The starting design is a 65-residue minibinder that lies along a strand and against a helix of its target, a DUF6275 family protein from Veillonella caviae.

Target sequence: MTNQAGLIAQVESIAKNVYISELGYAVTDVTPDNLYLVWFSKTLQNWKALVSGKNVGEYLEITHNGDKGETYIDVYLKRMNVVIKDGEDYASLEG

Starting design: GLIVKVAAFPRDFPKTLENVKEWEVDTIEEAREKAREVKEKEGKKYPRLFIAEEEGDTETYTAFR

Folding the sequences together gives this model.
């Protein structure tokens, strides 16, 4: 049974609200097709999620401290994307 | 020990856990194979796929795209 499905839905709702209310995106920019949960992990009452999207310039790190009942949202600008294939050395990409 | 699953979520945010489908597998590579299969056959209905790992008190979901 997936005990985390409700939390994952909550994370996506939080992310949508942050993008619209704090970062100024239109509702149409932050649909389920455009936003995605990159990674989620929960240990006991504490959890963390990473959220991104196709049409947004920000990465969200959402952290829940279950001991305090608090949720923190860190917003990061996406500056660069680099692809390194298996077997390649990052230093060779600079050359 | 370690439990490995594929989890598939519907397009809209689910109101209940009944709308999430899961398949337990033996390894991460089997999970990737299963996720590709689910994406091809049911990807329109369940477009949000995850490889899930559970060990002890920790459960981790990594997006499969």
């Amino acid at each position: 049974m997936t005990n985390q499905a409700g939390l994952i839905a909550q994370v996506e709702s939080i992310a949508k609200n942050v993008y619209i209310s704090e970062l100024g995106y239109a509702v149409t920019d932050v649909t389920p097709d455009n936003l995605y949960l990159v990674w989620f992990s929960k240990t006991l009452q504490n959890w963390k999620a990473l959220v991104s999207g196709k049409n947004v310039g920000e990465y969200l790190e959402i952290t829940h401290n279950g001991d305090k009942g608090e949720t923190y949202i860190d917003v990061y600008l996406k500056r660069m994307n680099v692809v390194i294939k298996d077997g390649e050395d990052y230093a060779s990409l600079e050359g | 020990g370690l439990i490995v699953k594929v989890a598939a979520f519907p397009r809209d945010f689910p109101k209940t856990l009944e709308n999430v489908k899961e398949w337990e597998v033996d390894t991460i590579e089997e999970a990737r194979e299963k996720a590709r299969e689910v994406k091809e056959k049911e990807g329109k209905k369940y477009p949000r796929l995850f490889i899930a790992e559970e060990e002890g008190d920790t459960e981790t979901y990594t997006a499969f795209r």

The binder's fourth strand pairs with the target backbone at Val38, Phe40 and Lys42. The binder's Phe9, Phe13 and Pro14 rest on the target helix, while its Arg11 and Arg48 form salt bridges with target Asp33 and Glu12, respectively.

Nothing here is measured in a lab: every structure and outcome comes from computation. Each variant makes one swap in the template, the best design so far. Residues belong to the binder unless marked as the target's.

Phe13, in a loop, lies against target Glu12. What does Phe13→Lys do?

Prediction: Computed binding goes down. Lysine could in principle pair with the glutamate, but it finds no lasting contact. The ring's broad surface seems more useful here than a positive charge.

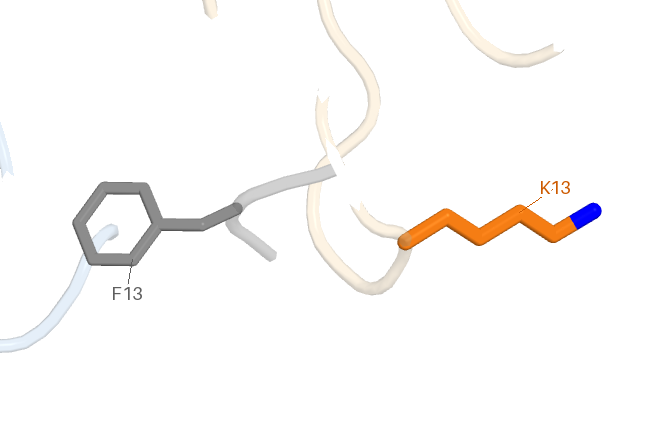
Phe13→Lys, with the old binder laid onto the new pose and no target residue near enough to draw; close-ups show old side chains in gray, new ones in orange and target residues in blue. Here and below, any dashes link polar atoms that lie close in one sampled model; the discussion ignores those that don't recur across predictions.

Arg65, the last residue, leans on target Tyr36. How does Arg65→Tyr fare?

Prediction: It ranks about the same, so the template stays. Tyrosine leans on the same ring, suggesting that this contact does not need a charge.

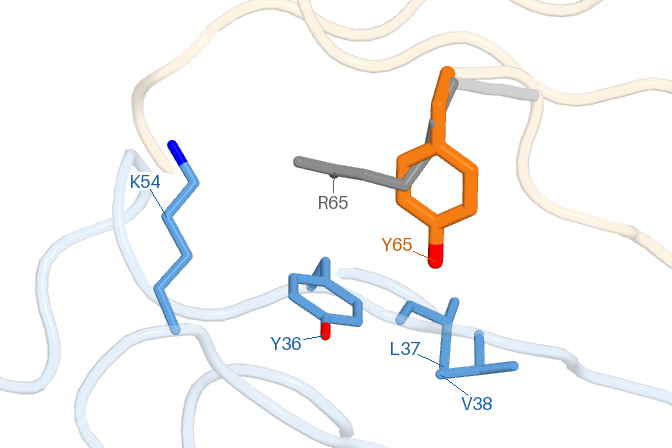
Arg65→Tyr beside target Tyr36, Leu37, Val38 and Lys54.

Thr62, on the pairing strand, sits against target Trp39. What follows from Thr62→Phe?

Prediction: The swap is expected to reduce affinity. The ring only grazes target Val38 and Trp39, and Leu17 loses its contact with target Ala5. Phenylalanine may be too bulky to settle where threonine fits.

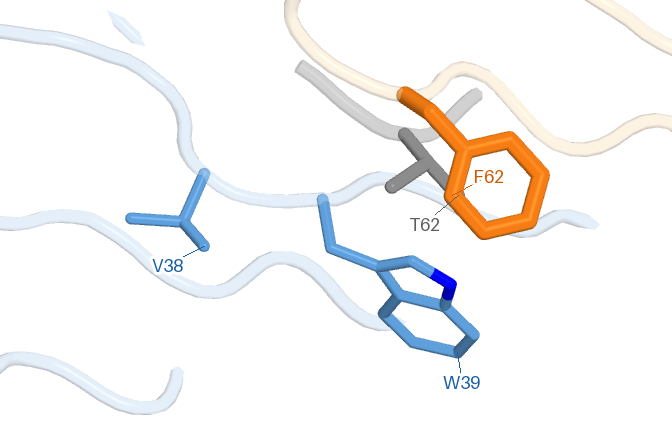
Thr62→Phe with target Val38 and Trp39.

Phe9, on the first strand, covers Ala5 and Ile8 of the target helix. What happens with Phe9→Met?

Prediction: Computed binding holds level, and the swap is not kept. Methionine just brushes target Thr2 and Ile8, while Phe13 picks up target Ala9 and Glu59 picks up target Asn3. These gains may offset the looser fit.

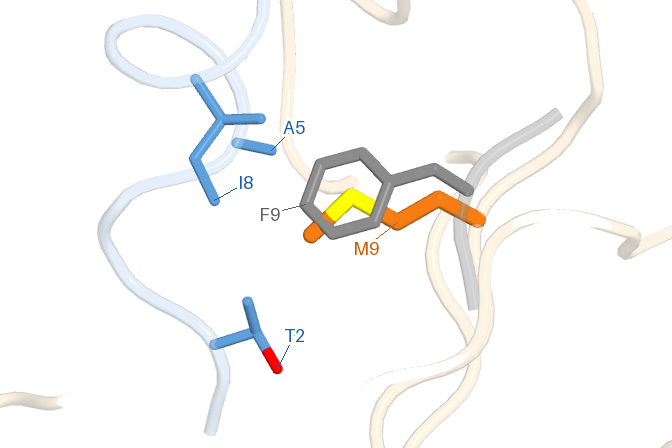
Phe9→Met near target Thr2, Ala5 and Ile8.

Thr58, on the pairing strand, hydrogen-bonds to target Thr43. Where does Thr58→Leu rank?

Prediction: Far worse, and the binder can no longer be placed reliably. Leucine has no hydroxyl for hydrogen bonding and favors strands less than threonine does, either of which could unsettle the pairing.

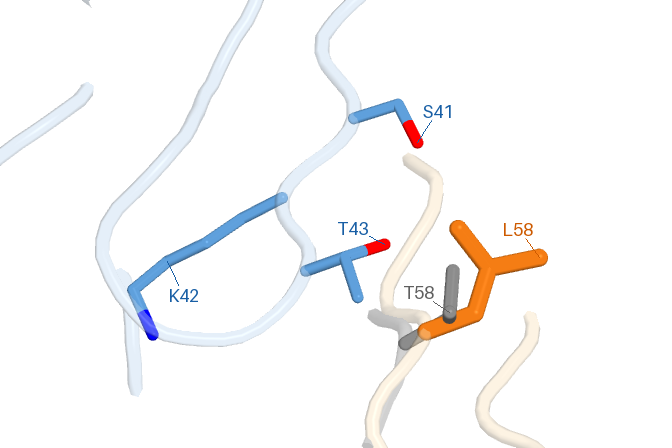
Thr58→Leu alongside target Ser41, Lys42 and Thr43.

Back at Phe9, which rests on target Ala5 and Ile8, what does Phe9→Gln bring?

Prediction: This variant ranks worse, and its placement is uncertain. Glutamine is about as long as the tolerated methionine, so its polar amide is the likely problem on this nonpolar patch.

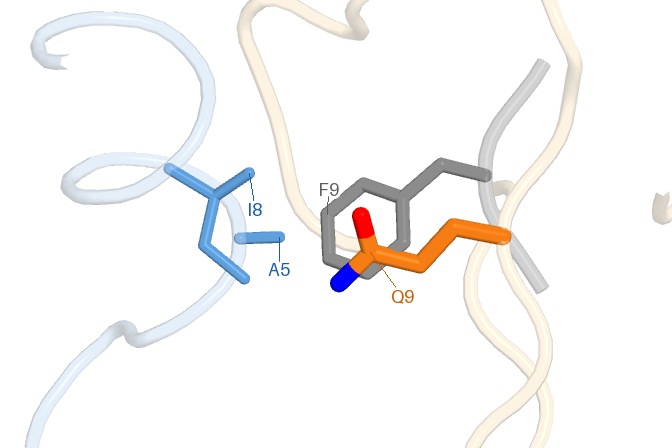
Phe9→Gln with target Ala5 and Ile8.

Val20, in a loop, touches target Ala5. What is the effect of Val20→Glu?

Prediction: Computed binding goes up, and this variant becomes the template. Glutamate only skims target Met1, Thr2 and Ala5, and Leu17 leaves target Ala5. Phe13, however, now spreads across target Ala5, Ile8 and Ala9, so the benefit may come from a better-seated ring.

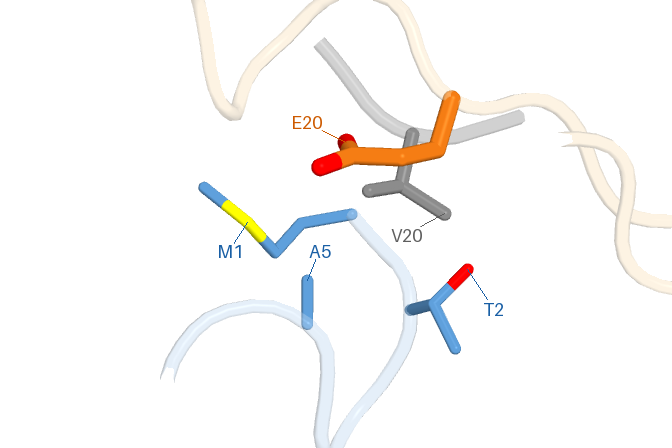
Val20→Glu near target Met1, Thr2 and Ala5.

Ala7, on the first strand, just reaches target Thr2. How does Ala7→Met compare?

Prediction: It ranks level with the template and is set aside. Methionine makes only glancing contact with target Gln4 and Ile8. Elsewhere, changes may cancel: Glu54 gains a hydrogen bond to target Gln4, for example, but Phe13 slips off target Glu12.

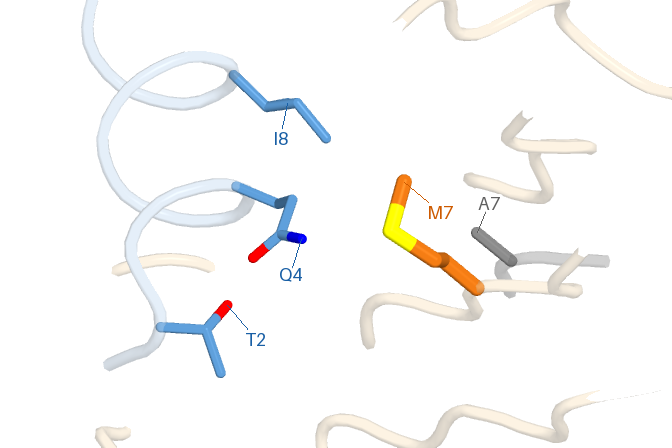
Ala7→Met with target Thr2, Gln4 and Ile8.

Phe50, on the third strand, presses against target Leu37. What comes of Phe50→Ala?

Prediction: Computed binding goes down sharply. Alanine loses the contact and the binder shifts, breaking Arg11's salt bridge and moving Phe13 toward target Leu35 and Tyr36. The large hydrophobic ring probably anchors the original position.

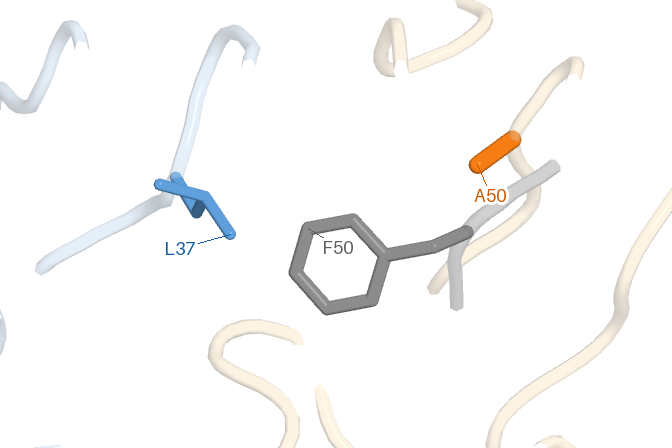
Phe50→Ala beside target Leu37.

Arg48, on the same strand, forms a salt bridge with target Glu12. What about Arg48→Leu?

Prediction: The variant ranks worse. Leucine cannot pair with the glutamate and hardly reaches target Leu37. The binder shifts, with Phe13 and Pro14 both leaving target Ala9, so the bridge may help hold that loop over the helix.

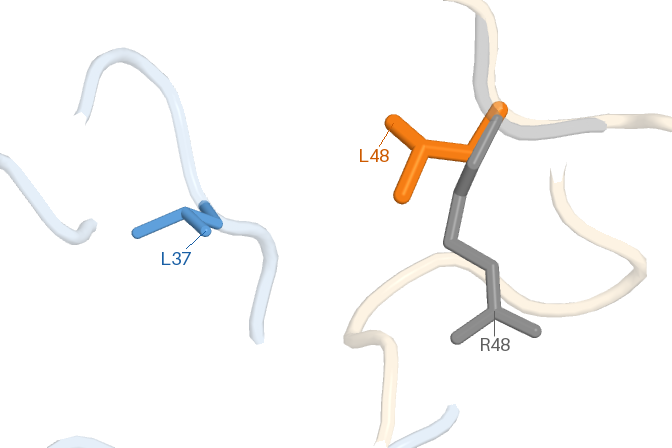
Arg48→Leu near target Leu37, with the old binder laid onto the new pose.

Glu22, on the second strand, now only brushes target Met1 and Thr2. What does Glu22→Thr do?

Prediction: Reduced affinity is expected. Threonine keeps no regular contact with the target. A carboxylate may suit the target's amino terminus, though such faint contacts explain little.

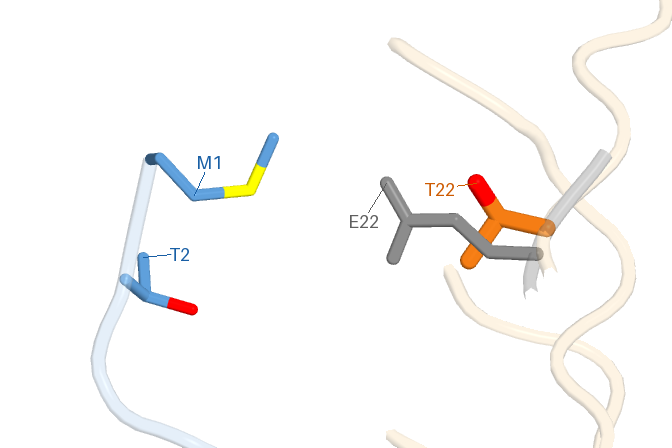
Glu22→Thr with target Met1 and Thr2.

Returning to Arg48 and its bridge to target Glu12, how does Arg48→Lys fare?

Prediction: Computed binding is essentially unchanged, as is the template. Lysine keeps the bridge and adds a hydrogen bond to the backbone of target Pro32. Taken with the leucine result, this points to positive charge as what matters.

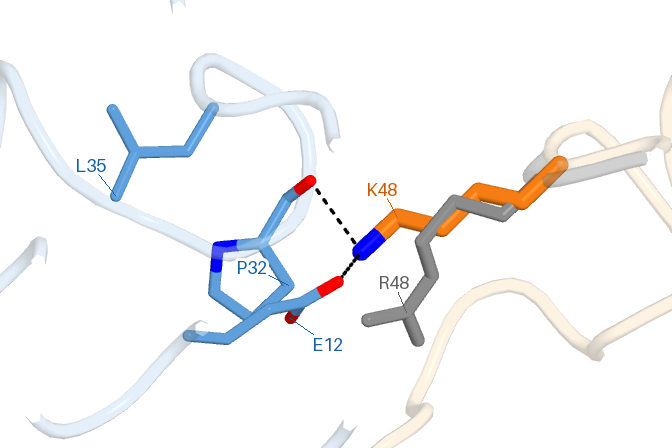
Arg48→Lys among target Glu12, Pro32 and Leu35.

Phe13 now spans target Ala5, Ile8, Ala9 and Glu12. What happens with Phe13→Tyr?

Prediction: Computed binding goes down. Tyrosine retains only a light touch on target Glu12, and new hydrogen bonds from Glu20 and Glu59 do not compensate. Like lysine, it brings a polar tip, which probably fits this largely nonpolar surface poorly.

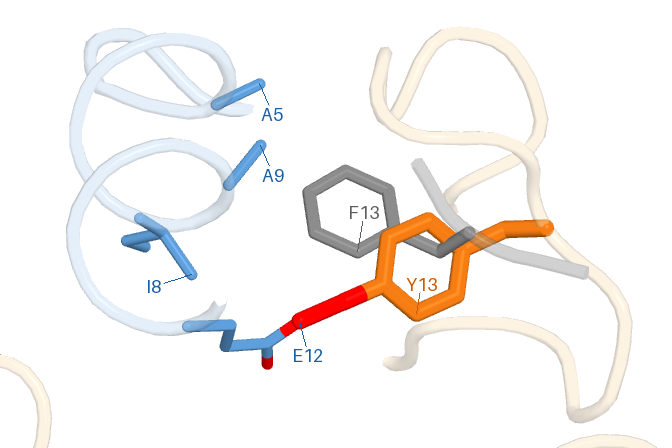
Phe13→Tyr with target Ala5, Ile8, Ala9 and Glu12.

Ala52, on the third strand, has no lasting contact with the target. Where does Ala52→Val rank?

Prediction: It ranks better and takes over as the template. Valine makes no lasting contact either, while Glu22 settles against target Thr2 and Glu59 packs less against target Gln4. The contacts do not explain the gain, but valine favors strands and may steady the binder's sheet.

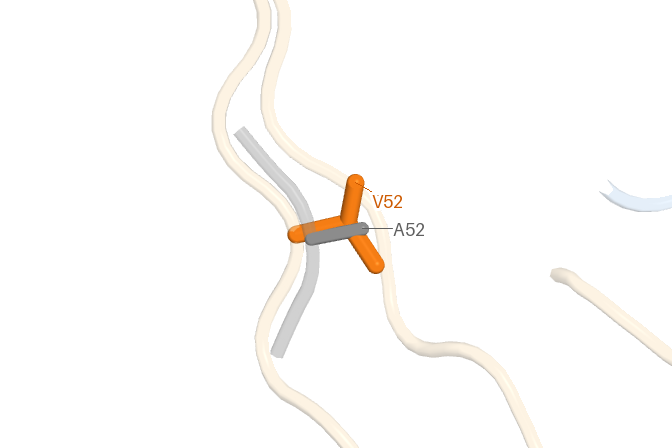
Ala52→Val, with no target residue near enough to draw.

Leu17, in a loop, has no regular target contact in this template. What follows from Leu17→Ala?

Prediction: The swap is expected to reduce affinity greatly. Alanine grazes target Asn3, Ala5 and Gly6, but Phe13, Pro14 and Glu22 each lose a contact. Leucine may support the helix-facing loop from within the binder.

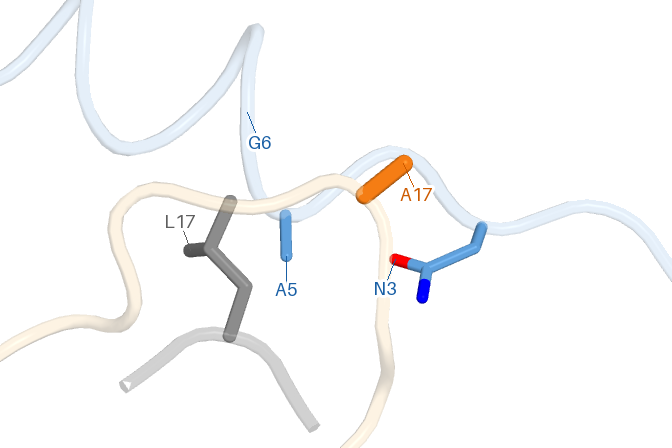
Leu17→Ala near target Asn3, Ala5 and Gly6, with the old binder laid onto the new pose.

Asp26, another loop residue, also lacks a regular target contact. What is the effect of Asp26→Asn?

Prediction: The ranking hardly moves, and aspartate stays. Asparagine likewise remains off the interface, so the charge seems unimportant, although Glu22 loses its packing on target Thr2.

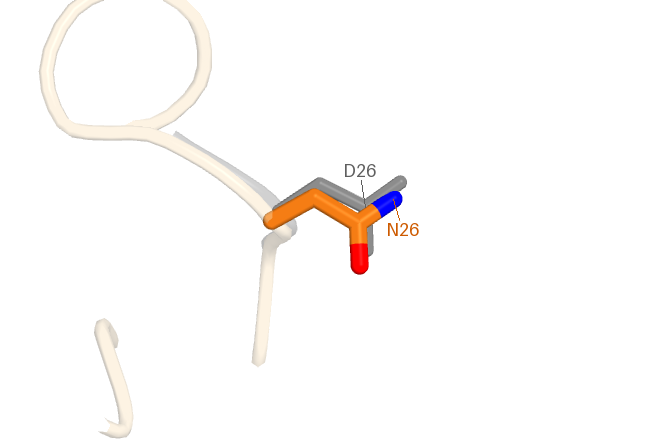
Asp26→Asn, with no target residue near enough to draw.

Phe9 now contacts target Thr2 as well as Ala5 and Ile8. How does Phe9→Gln fare in this template?

Prediction: It ranks far worse. Glutamine holds no contact, Arg11's salt bridge breaks, and the binder shifts so that Phe13 lands on target Leu35, Tyr36 and Leu37. Again, a nonpolar side chain appears necessary here.

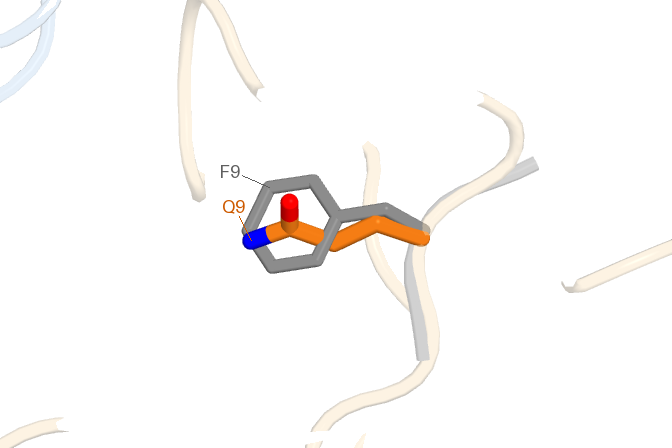
Phe9→Gln, with the old binder laid onto the new pose and no target residue near enough to draw.

Ala63, on the pairing strand, meets target Val38 through both its side chain and a backbone hydrogen bond. What does Ala63→Gly bring?

Prediction: The swap is expected to enhance affinity and joins the template. The backbone bond survives, though the side-chain contact goes and Thr62 leaves target Trp39. Glu22 gains a hydrogen bond to target Thr2, Pro47 meets target Pro32, and Arg48 packs against target Glu12. Removing the methyl group may let the binder settle more snugly.

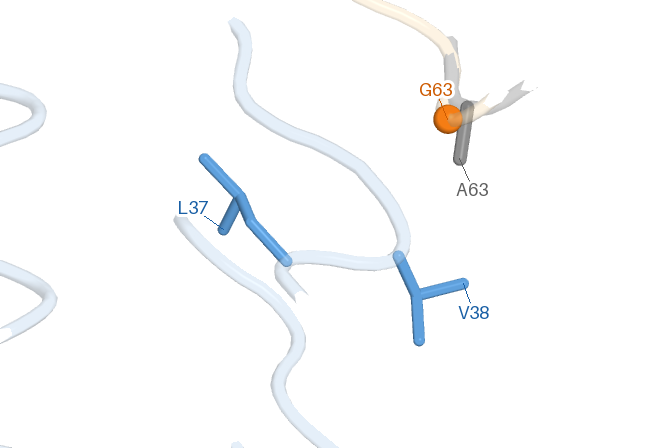
Ala63→Gly beside target Leu37 and Val38.

With Glu22 hydrogen-bonded to target Thr2, what does Glu22→Asp do?

Prediction: Computed binding stays about even, and glutamate is retained. The shorter aspartate only skims target Met1 and Thr2, while Tyr61 gains a hydrogen bond to target Thr2. Since threonine fared worse, the acidic group may matter more than its reach.

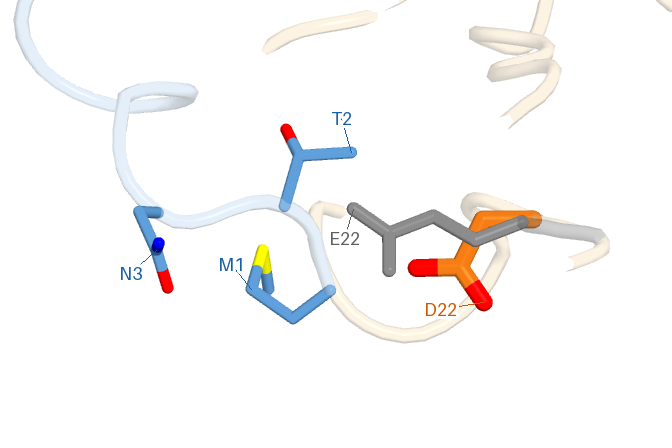
Glu22→Asp with target Met1, Thr2 and Asn3.

The best design carries Val20→Glu, Ala52→Val and Ala63→Gly. It ranks far better than the start, and its interface is predicted with confidence.

Final design: GLIVKVAAFPRDFPKTLENEKEWEVDTIEEAREKAREVKEKEGKKYPRLFIVEEEGDTETYTGFR

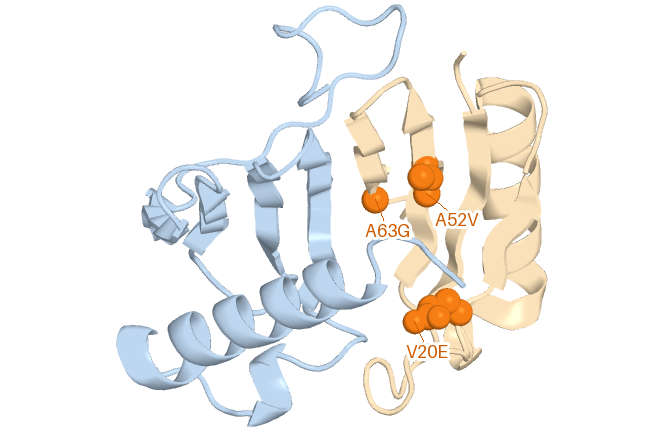
The final complex, with the target in pale blue, the binder in pale orange and side chains that differ from the start as orange spheres.

For this target, the predictions favor a binder strand paired along target Val38 to Leu44, with threonine at binder position 58 to hydrogen-bond to target Thr43 and small residues at 62 and 63, threonine and glycine. Thr60 and Tyr61 also contact this strand, and Arg11 pairs with target Asp33, but these were never varied.

Over the target helix, they favor nonpolar side chains: phenylalanine or methionine at binder position 9 and phenylalanine at 13. They also favor Phe50 against target Leu37, arginine or lysine at binder position 48 for target Glu12, and an acidic residue at 22 near the target's amino terminus. Leu17, Glu20 and Val52 appear to help indirectly, without steady target contacts.

The predictions argue against polar groups at binder positions 9 and 13, bulkier hydrophobic residues at 58 and 62, removing the charge at 22 or 48, and trimming Leu17 or Phe50 to alanine.